Q: What surface does the binder cover?

A: A largely helical face of a glutaredoxin domain-containing protein from Actinomycetota, where arginines and lysines border a hydrophobic patch. All structures and outcomes here are computed, with nothing measured in an assay.

Q: Here is the target: MAGEIVVYTRPGCPFCFMLRRGLRKRKIRFTEVNIWEDPAAAAAVRAVADGNETVPTVHVAGQWLVNPKAAKVAELAAA

And the starting antibody Fv, numbered sequentially along each chain: VH: EVQLVESGGGLVQPGGSLRLSCAASGFTLSDTLIHWVRQAPGKGLEWVAATHPGEPFITYADSVKGRFTISADTSKNTAYLQMNSLRAEDTAVYYCARDDDDLPTGLAYWGQGTLVTVSS VL: DIQMTQSPSSLSASVGDRVTITCRASQSILNDLAWYQQKPGKAPKLLIYSASSLLSGVPSRFSGSRSGTDFTLTISSLQPEDFATYYCQQDYDLPTFGQGTKVEIK

Here is the predicted structure of the unmutated complex.
Amino acid sequence: MAGEIVVYTRPGCPFCFMLRRGLRKRKIRFTEVNIWEDPAAAAAVRAVADGNETVPTVHVAGQWLVNPKAAKVAELAAA
Amino acid sequence: EVQLVESGGGLVQPGGSLRLSCAASGFTLSDTLIHWVRQAPGKGLEWVAATHPGEPFITYADSVKGRFTISADTSKNTAYLQMNSLRAEDTAVYYCARDDDDLPTGLAYWGQGTLVTVSS
Amino acid sequence: DIQMTQSPSSLSASVGDRVTITCRASQSILNDLAWYQQKPGKAPKLLIYSASSLLSGVPSRFSGSRSGTDFTLTISSLQPEDFATYYCQQDYDLPTFGQGTKVEIK
Repeated sequence: MAGEIVVYTRPGCPFCFMLRRGLRKRKIRFTEVNIWEDPAAAAAVRAVADGNETVPTVHVAGQWLVNPKAAKVAELAAA
Repeated sequence: EVQLVESGGGLVQPGGSLRLSCAASGFTLSDTLIHWVRQAPGKGLEWVAATHPGEPFITYADSVKGRFTISADTSKNTAYLQMNSLRAEDTAVYYCARDDDDLPTGLAYWGQGTLVTVSS
Repeated sequence: DIQMTQSPSSLSASVGDRVTITCRASQSILNDLAWYQQKPGKAPKLLIYSASSLLSGVPSRFSGSRSGTDFTLTISSLQPEDFATYYCQQDYDLPTFGQGTKVEIK
């Protein structure tokens, strides 16, 4: 499953909405994980966000991006 | 044919209220992000607020938070901007615009605008 | 908060002139920039999306480019219908617009 993009979110997150929208506009497929419903996902976010559950957080092309914009995710997905 | 039609503008005194409507046709409003953008006479464009009724999602510019409320009635395919505690600096033409998923950036579809004048 | 600074605020030009308008972002926005044309009494019309992509139906004399945080709209040979006000808009975050550039007939 090389090239999978995983977007970590939570309910009511405006930045998460904007990221999802930007990825959809660019026709980029991704898997969404709600960290409030998945303790392991929340732990994965804390490991890359200085102990915080900062969302959106994205795993793409082997990299972790904390609170990225869709344009940055798209850039890495194309590389 | 995609169309957006604003209405509800008019003359109002400072501290008053108005409700603007953005009637959409040719697309399903609840599937899109709708923006309100305003332009004071002789001035530039200022983003005001946005809603995606289907997600849902609502956000506001700092200049209007607490005074303006954006909403939608999906059965009428119409978005609304309730403007309370109006000030002279809110005088502007108010546009609604569709945020099109087919474009990575930019707003291709705008209404004609409705004028709000806040004056004694 | 991403500020978009346009220059110049206005310019005078003749039909046939090459016109260049610049927009600077206060931070990196990659290619998430749009250019609009607006005529008096009308809504803005989208010309360029993704910094350099021409919207279908827009004349090829319009072009956009990016260098870092500096963005340029160029009209290669100004036509009578091009006298208008032009705005940039970043779409990297919630939208913000430049203050506009009025292109007037000389």

The best design so far is our template. In round one, does heavy-chain D99E + light-chain Y92F outperform it at binding?

A: No, they are predicted to perform alike. Heavy-chain E99 keeps the salt bridges to target R21 and K25, while light-chain F92 still lies against target K69 but leaves A71. The template stays.

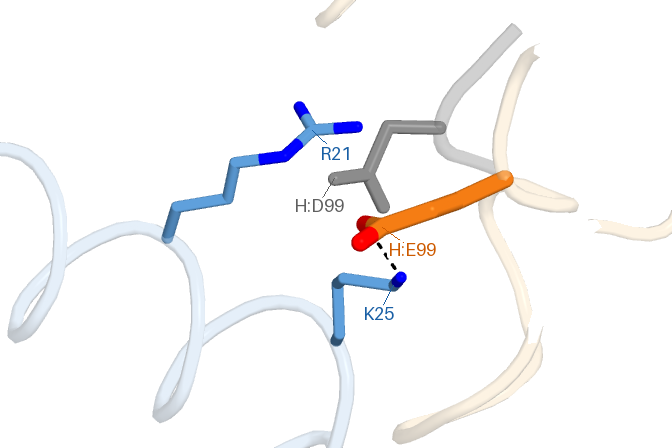
Heavy-chain D99E beside target R21 and K25, with the old side chain gray, the new orange and target residues blue. Dashes in these pictures mark polar contacts in a single prediction; only those that persist from model to model count as bonds in the text.

Q: Would heavy-chain F57V + light-chain Y92Q be worth keeping?

A: No, predicted binding declines. Heavy-chain F57, in CDR-H2, covers target P14, F17 and M18. Valine may be too small for that patch, but the variant has no reliable pose to confirm this.

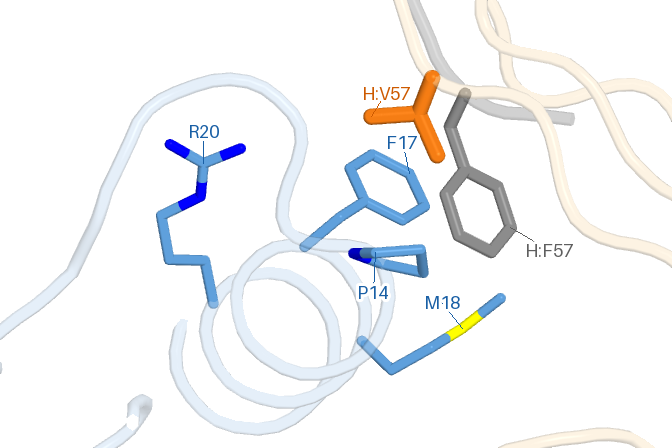
Heavy-chain F57V with target P14, F17, M18 and R20.

Q: Does heavy-chain T59I + light-chain Y92D make the binder less effective?

A: No, it is predicted to be more effective, and becomes the template. Light-chain D92, in CDR-L3, trades tyrosine's packing on target K69 for a salt bridge to R26 and a hydrogen bond to A71's backbone. Heavy-chain I59 just reaches target P14. Either replacement could contribute.

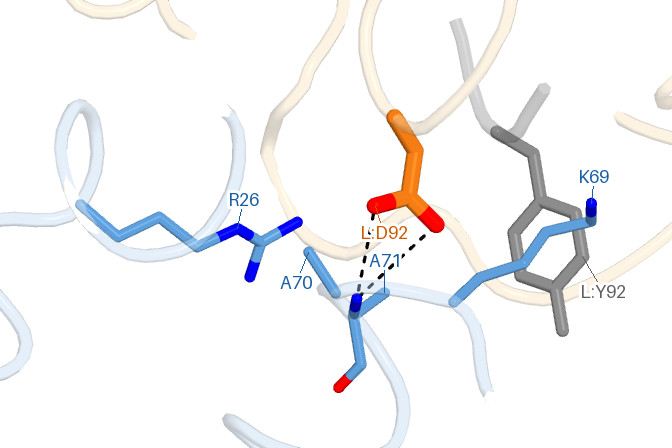
Light-chain Y92D with target R26, K69, A70 and A71.

Q: Is complex formation favoured by heavy-chain F57Y + light-chain D93P + L94M?

A: It is predicted to be unaffected, so the template stays. Heavy-chain Y57 retains target P14 and F17, and light-chain M94 still meets M18. Light-chain P93 gives up the salt bridge to target K69 but packs against it and F15, perhaps compensating.

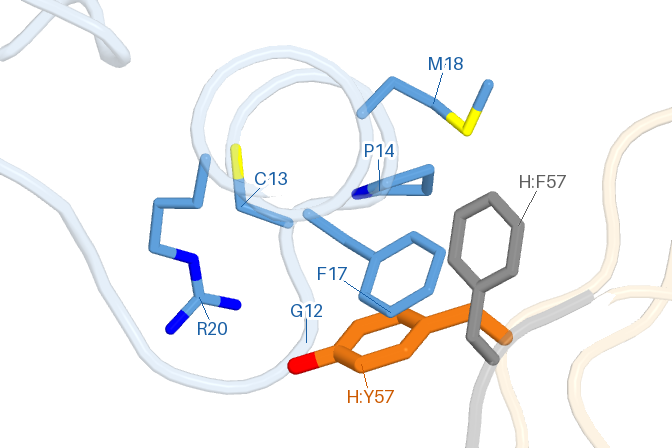
Heavy-chain F57Y with target P14, F17, M18 and neighbours.

Q: Does heavy-chain F57H + light-chain L30I + L94E outperform the template?

A: No, it underperforms in the prediction. Of the hydrophobic patch, heavy-chain H57 keeps only target F17. Light-chain I30 loses target R26, and light-chain E94 leaves M18. Polar side chains probably suit this patch poorly.

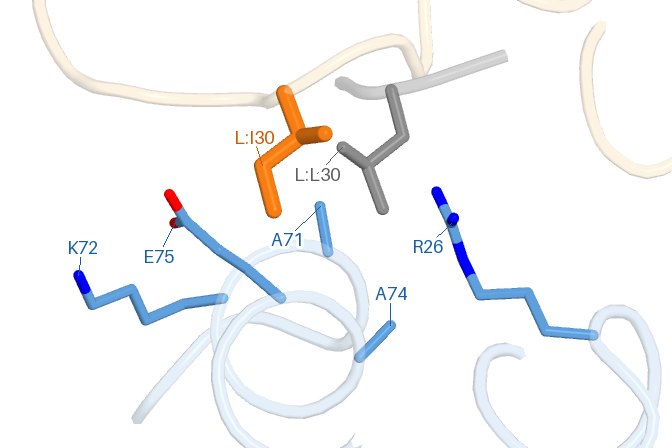
Light-chain L30I with target R26, A71, E75 and neighbours.

Q: If heavy-chain D101E + T105D were adopted, would it be worth keeping?

A: Yes, predicted binding improves, making this the template. Neither CDR-H3 position had a steady contact. Now the longer heavy-chain E101 forms a salt bridge with target R24, and heavy-chain D105 with K25. These apparently outweigh the bonds that heavy-chain D99 and L103 lose to target K25.

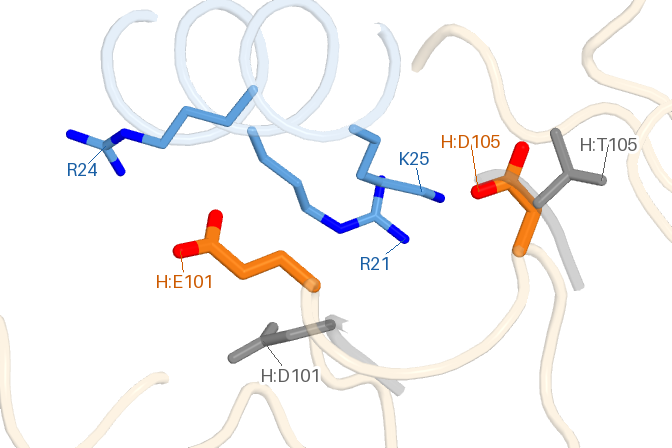
Heavy-chain D101E + T105D with target R21, R24 and K25.

Q: Does heavy-chain I59T + light-chain D93S render the binder less effective?

A: Yes, far less, by prediction. Heavy-chain T59 only grazes target P14, where isoleucine had settled, and light-chain S93 cannot pair with the charge of target K69. Both losses may matter.

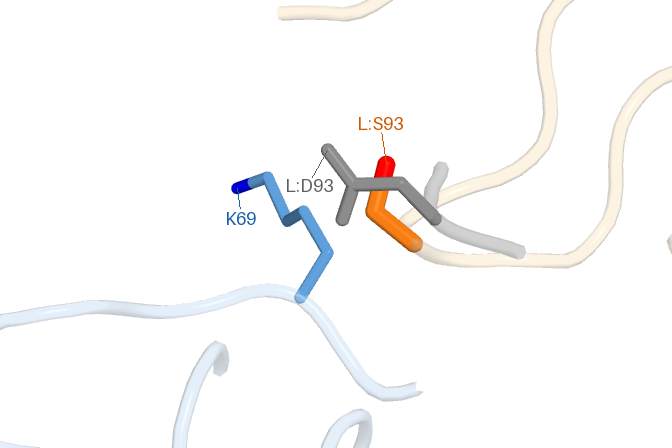
Light-chain D93S beside target K69.

Q: Is complex formation favoured or disfavoured by heavy-chain D105S + light-chain D92Y?

A: Disfavoured, in the model. Heavy-chain S105 loses the salt bridge to target K25, light-chain Y92 loses the hydrogen bond to target A71, and the pose shifts. Removing acids from opposite a basic surface is the likely cost.

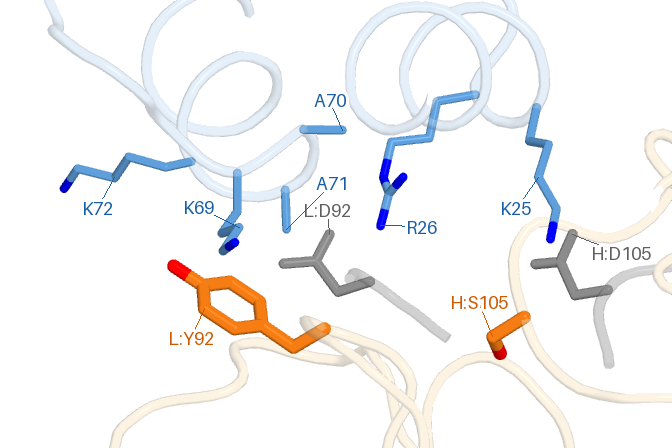
Light-chain D92Y + heavy-chain D105S with target K25, R26, A71 and neighbours.

Q: Does heavy-chain L33V + D99Y + E101Q beat the template?

A: No, it is predicted to bind less well. Heavy-chain V33 packs against target F17, but heavy-chain Y99 and Q101 forfeit the salt bridges to target R21 and R24. Tyrosine's packing on that R21 seems a poor substitute for charge.

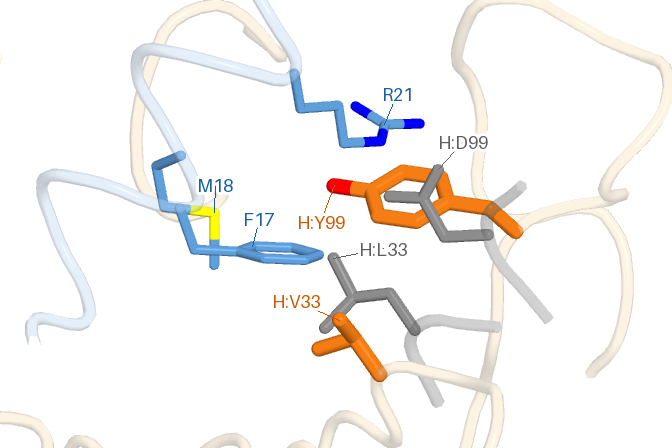
Heavy-chain L33V + D99Y with target F17, M18 and R21.

Q: Would light-chain S28G + D93S be worth adopting?

A: No, modelled binding declines. Light-chain G28, in CDR-L1, lacks the hydroxyl that bonded to target E75, and light-chain S93 again touches target K69 without a salt bridge. Both rounds containing this serine fare worse, though neither isolates it.

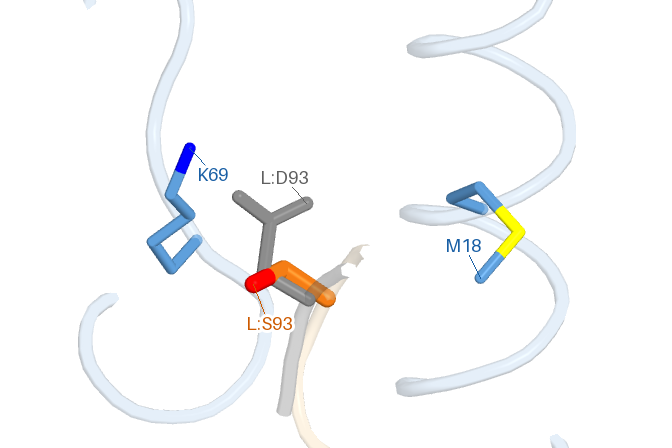
Light-chain D93S with target M18 and K69.

Q: Does heavy-chain D31N + P104Y + light-chain S53N weaken the binder?

A: No, predicted binding strengthens, and this becomes the template. None of these positions steadily touches the target before or after, so their contacts cannot explain it. Elsewhere, heavy-chain E101 gains a salt bridge to target R21, and light-chain D32 and D91 gain bonds to target K25, suggesting an indirect effect on the loops.

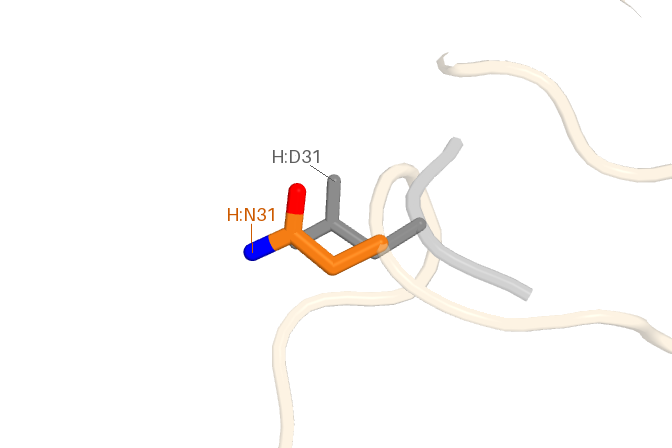
Heavy-chain D31N, with no target residue near enough to draw.

Q: How does heavy-chain F57K + D105Q affect complex formation?

A: It is strongly disfavoured in the prediction. Heavy-chain K57 abandons target F17 and M18, lying against G12 and P14, while heavy-chain Q105 loses the salt bridge to target K25. The binder also grows more positive, which probably suits this basic face badly.

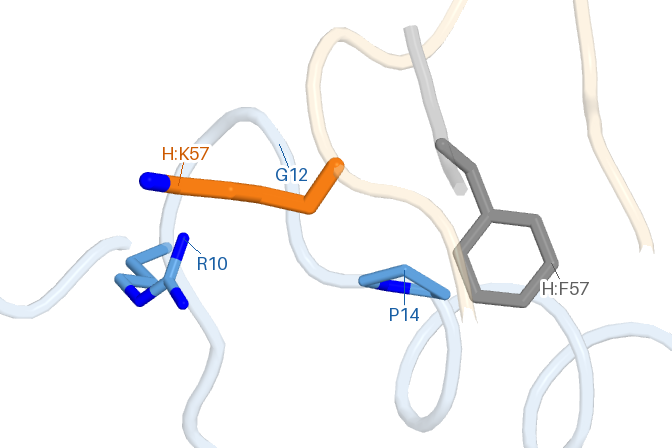
Heavy-chain F57K with target R10, G12 and P14, the old binder overlaid on the new pose.

Q: Does heavy-chain I58T + light-chain D93K outperform the template?

A: No, its predicted binding is far worse. Heavy-chain position 58 only brushes target P14 either way. Light-chain K93 gains hydrogen bonds to target N67, but puts a positive charge beside K69, formerly its salt-bridge partner. Repulsion is a plausible cause.

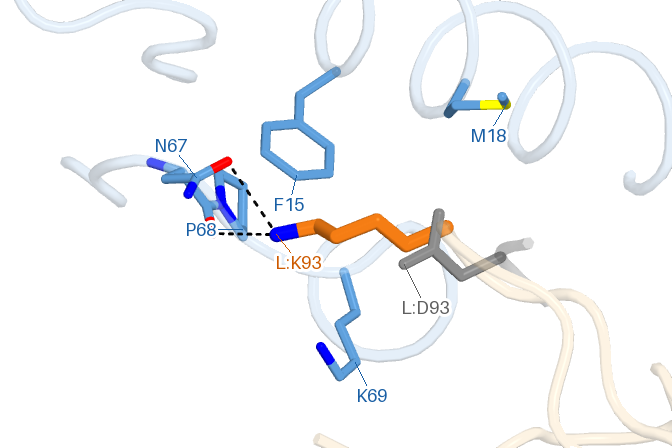
Light-chain D93K with target F15, N67, K69 and neighbours.

Q: Would heavy-chain T32Y + L103I + light-chain D92Y be worth keeping?

A: No, computed binding falls sharply. Heavy-chain Y32 makes no steady contact, and heavy-chain I103 gains a backbone hydrogen bond to target K25. Light-chain Y92, however, loses the salt bridge to target R26 and the hydrogen bond to A71. The pose shifts, as it did when this tyrosine returned before, making it the main suspect.

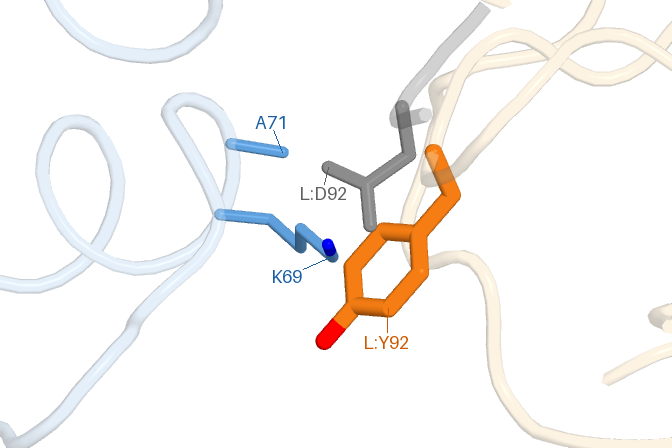
Light-chain D92Y with target K69 and A71, the old binder overlaid on the new pose.

Q: Does heavy-chain T32Y + P56G + light-chain L94I make the binder less effective?

A: No, it is predicted to be equally effective, and the template stays. Neither heavy-chain position steadily contacts the target, and light-chain I94 meets target M18 as leucine did. This also suggests heavy-chain T32Y alone does not explain the previous drop.

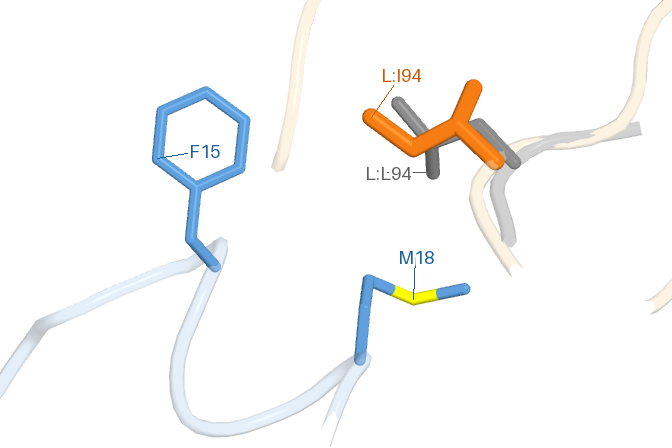
Light-chain L94I with target F15 and M18.

Q: Is complex formation favoured by heavy-chain H52L + light-chain L55A + L94I?

A: It is predicted to be strongly disfavoured. Heavy-chain L52 keeps histidine's contact with target F17, light-chain I94 moves from target M18 to F15, and light-chain position 55 stays off the interface. Heavy-chain D105 loses its salt bridge to target K25, but the contacts do not single out a responsible replacement.

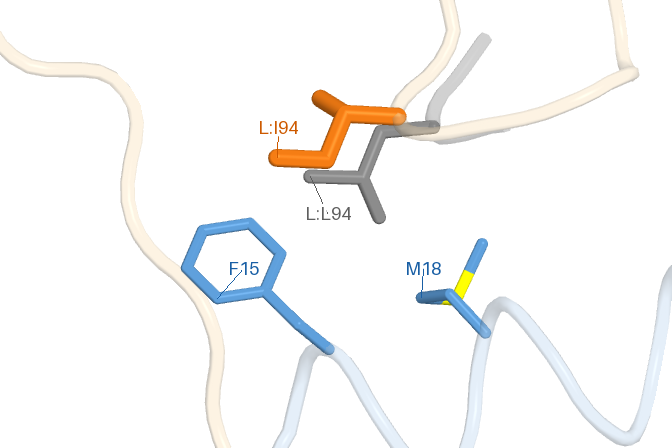
Light-chain L94I with target F15 and M18.

Q: Does heavy-chain H52L + A108Y + light-chain L94I outperform the template?

A: No, they perform alike in the prediction. Heavy-chain L52 again meets target F17, light-chain I94 skims F15 and M18, and heavy-chain Y108 makes no steady contact. The shared replacements can therefore be tolerated. That casts suspicion on light-chain L55A in the previous round, unless heavy-chain A108Y compensates here.

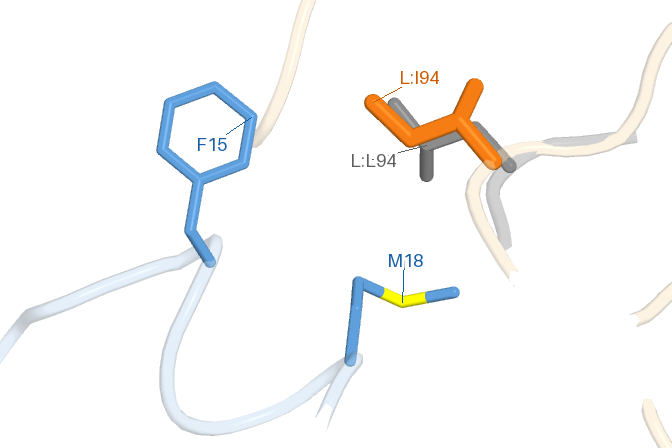
Light-chain L94I beside target F15 and M18.

Q: Which design is best overall?

A: The template from round eleven, carrying heavy-chain D31N + T59I + D101E + P104Y + T105D and light-chain S53N + Y92D. It is predicted to bind far better than the start, with moderate confidence in its interface.

Its sequence is: VH: EVQLVESGGGLVQPGGSLRLSCAASGFTLSNTLIHWVRQAPGKGLEWVAATHPGEPFIIYADSVKGRFTISADTSKNTAYLQMNSLRAEDTAVYYCARDDEDLYDGLAYWGQGTLVTVSS VL: DIQMTQSPSSLSASVGDRVTITCRASQSILNDLAWYQQKPGKAPKLLIYSASNLLSGVPSRFSGSRSGTDFTLTISSLQPEDFATYYCQQDDDLPTFGQGTKVEIK

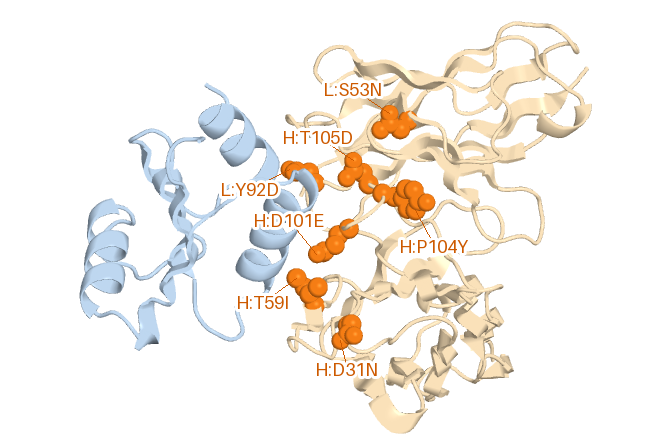
The final complex, with the target pale blue, the binder pale orange and changed side chains as orange spheres.

Q: What does this target want from a binder?

A: The predictions favour acids facing its basic residues: heavy-chain D99, E101 and D105 for target R21, R24 and K25, and light-chain D32, D91, D92 and D93 for target R21, K25, R26 and K69. Light-chain S28 adds a hydrogen bond to target E75, with light-chain L30 packing alongside.

Over target P14, F17 and M18, they favour phenylalanine or tyrosine at heavy-chain 57, supported by hydrophobic side chains at heavy-chain 59 and light-chain 94.

They disfavour designs with small or strongly polar residues on that patch, lysine facing target K69, or tyrosine back at light-chain 92. Neutralising the interface acids generally accompanies weaker predicted binding, although proline at light-chain 93 is tolerated in one combination. Since replacements always come in groups, these individual preferences remain inferences.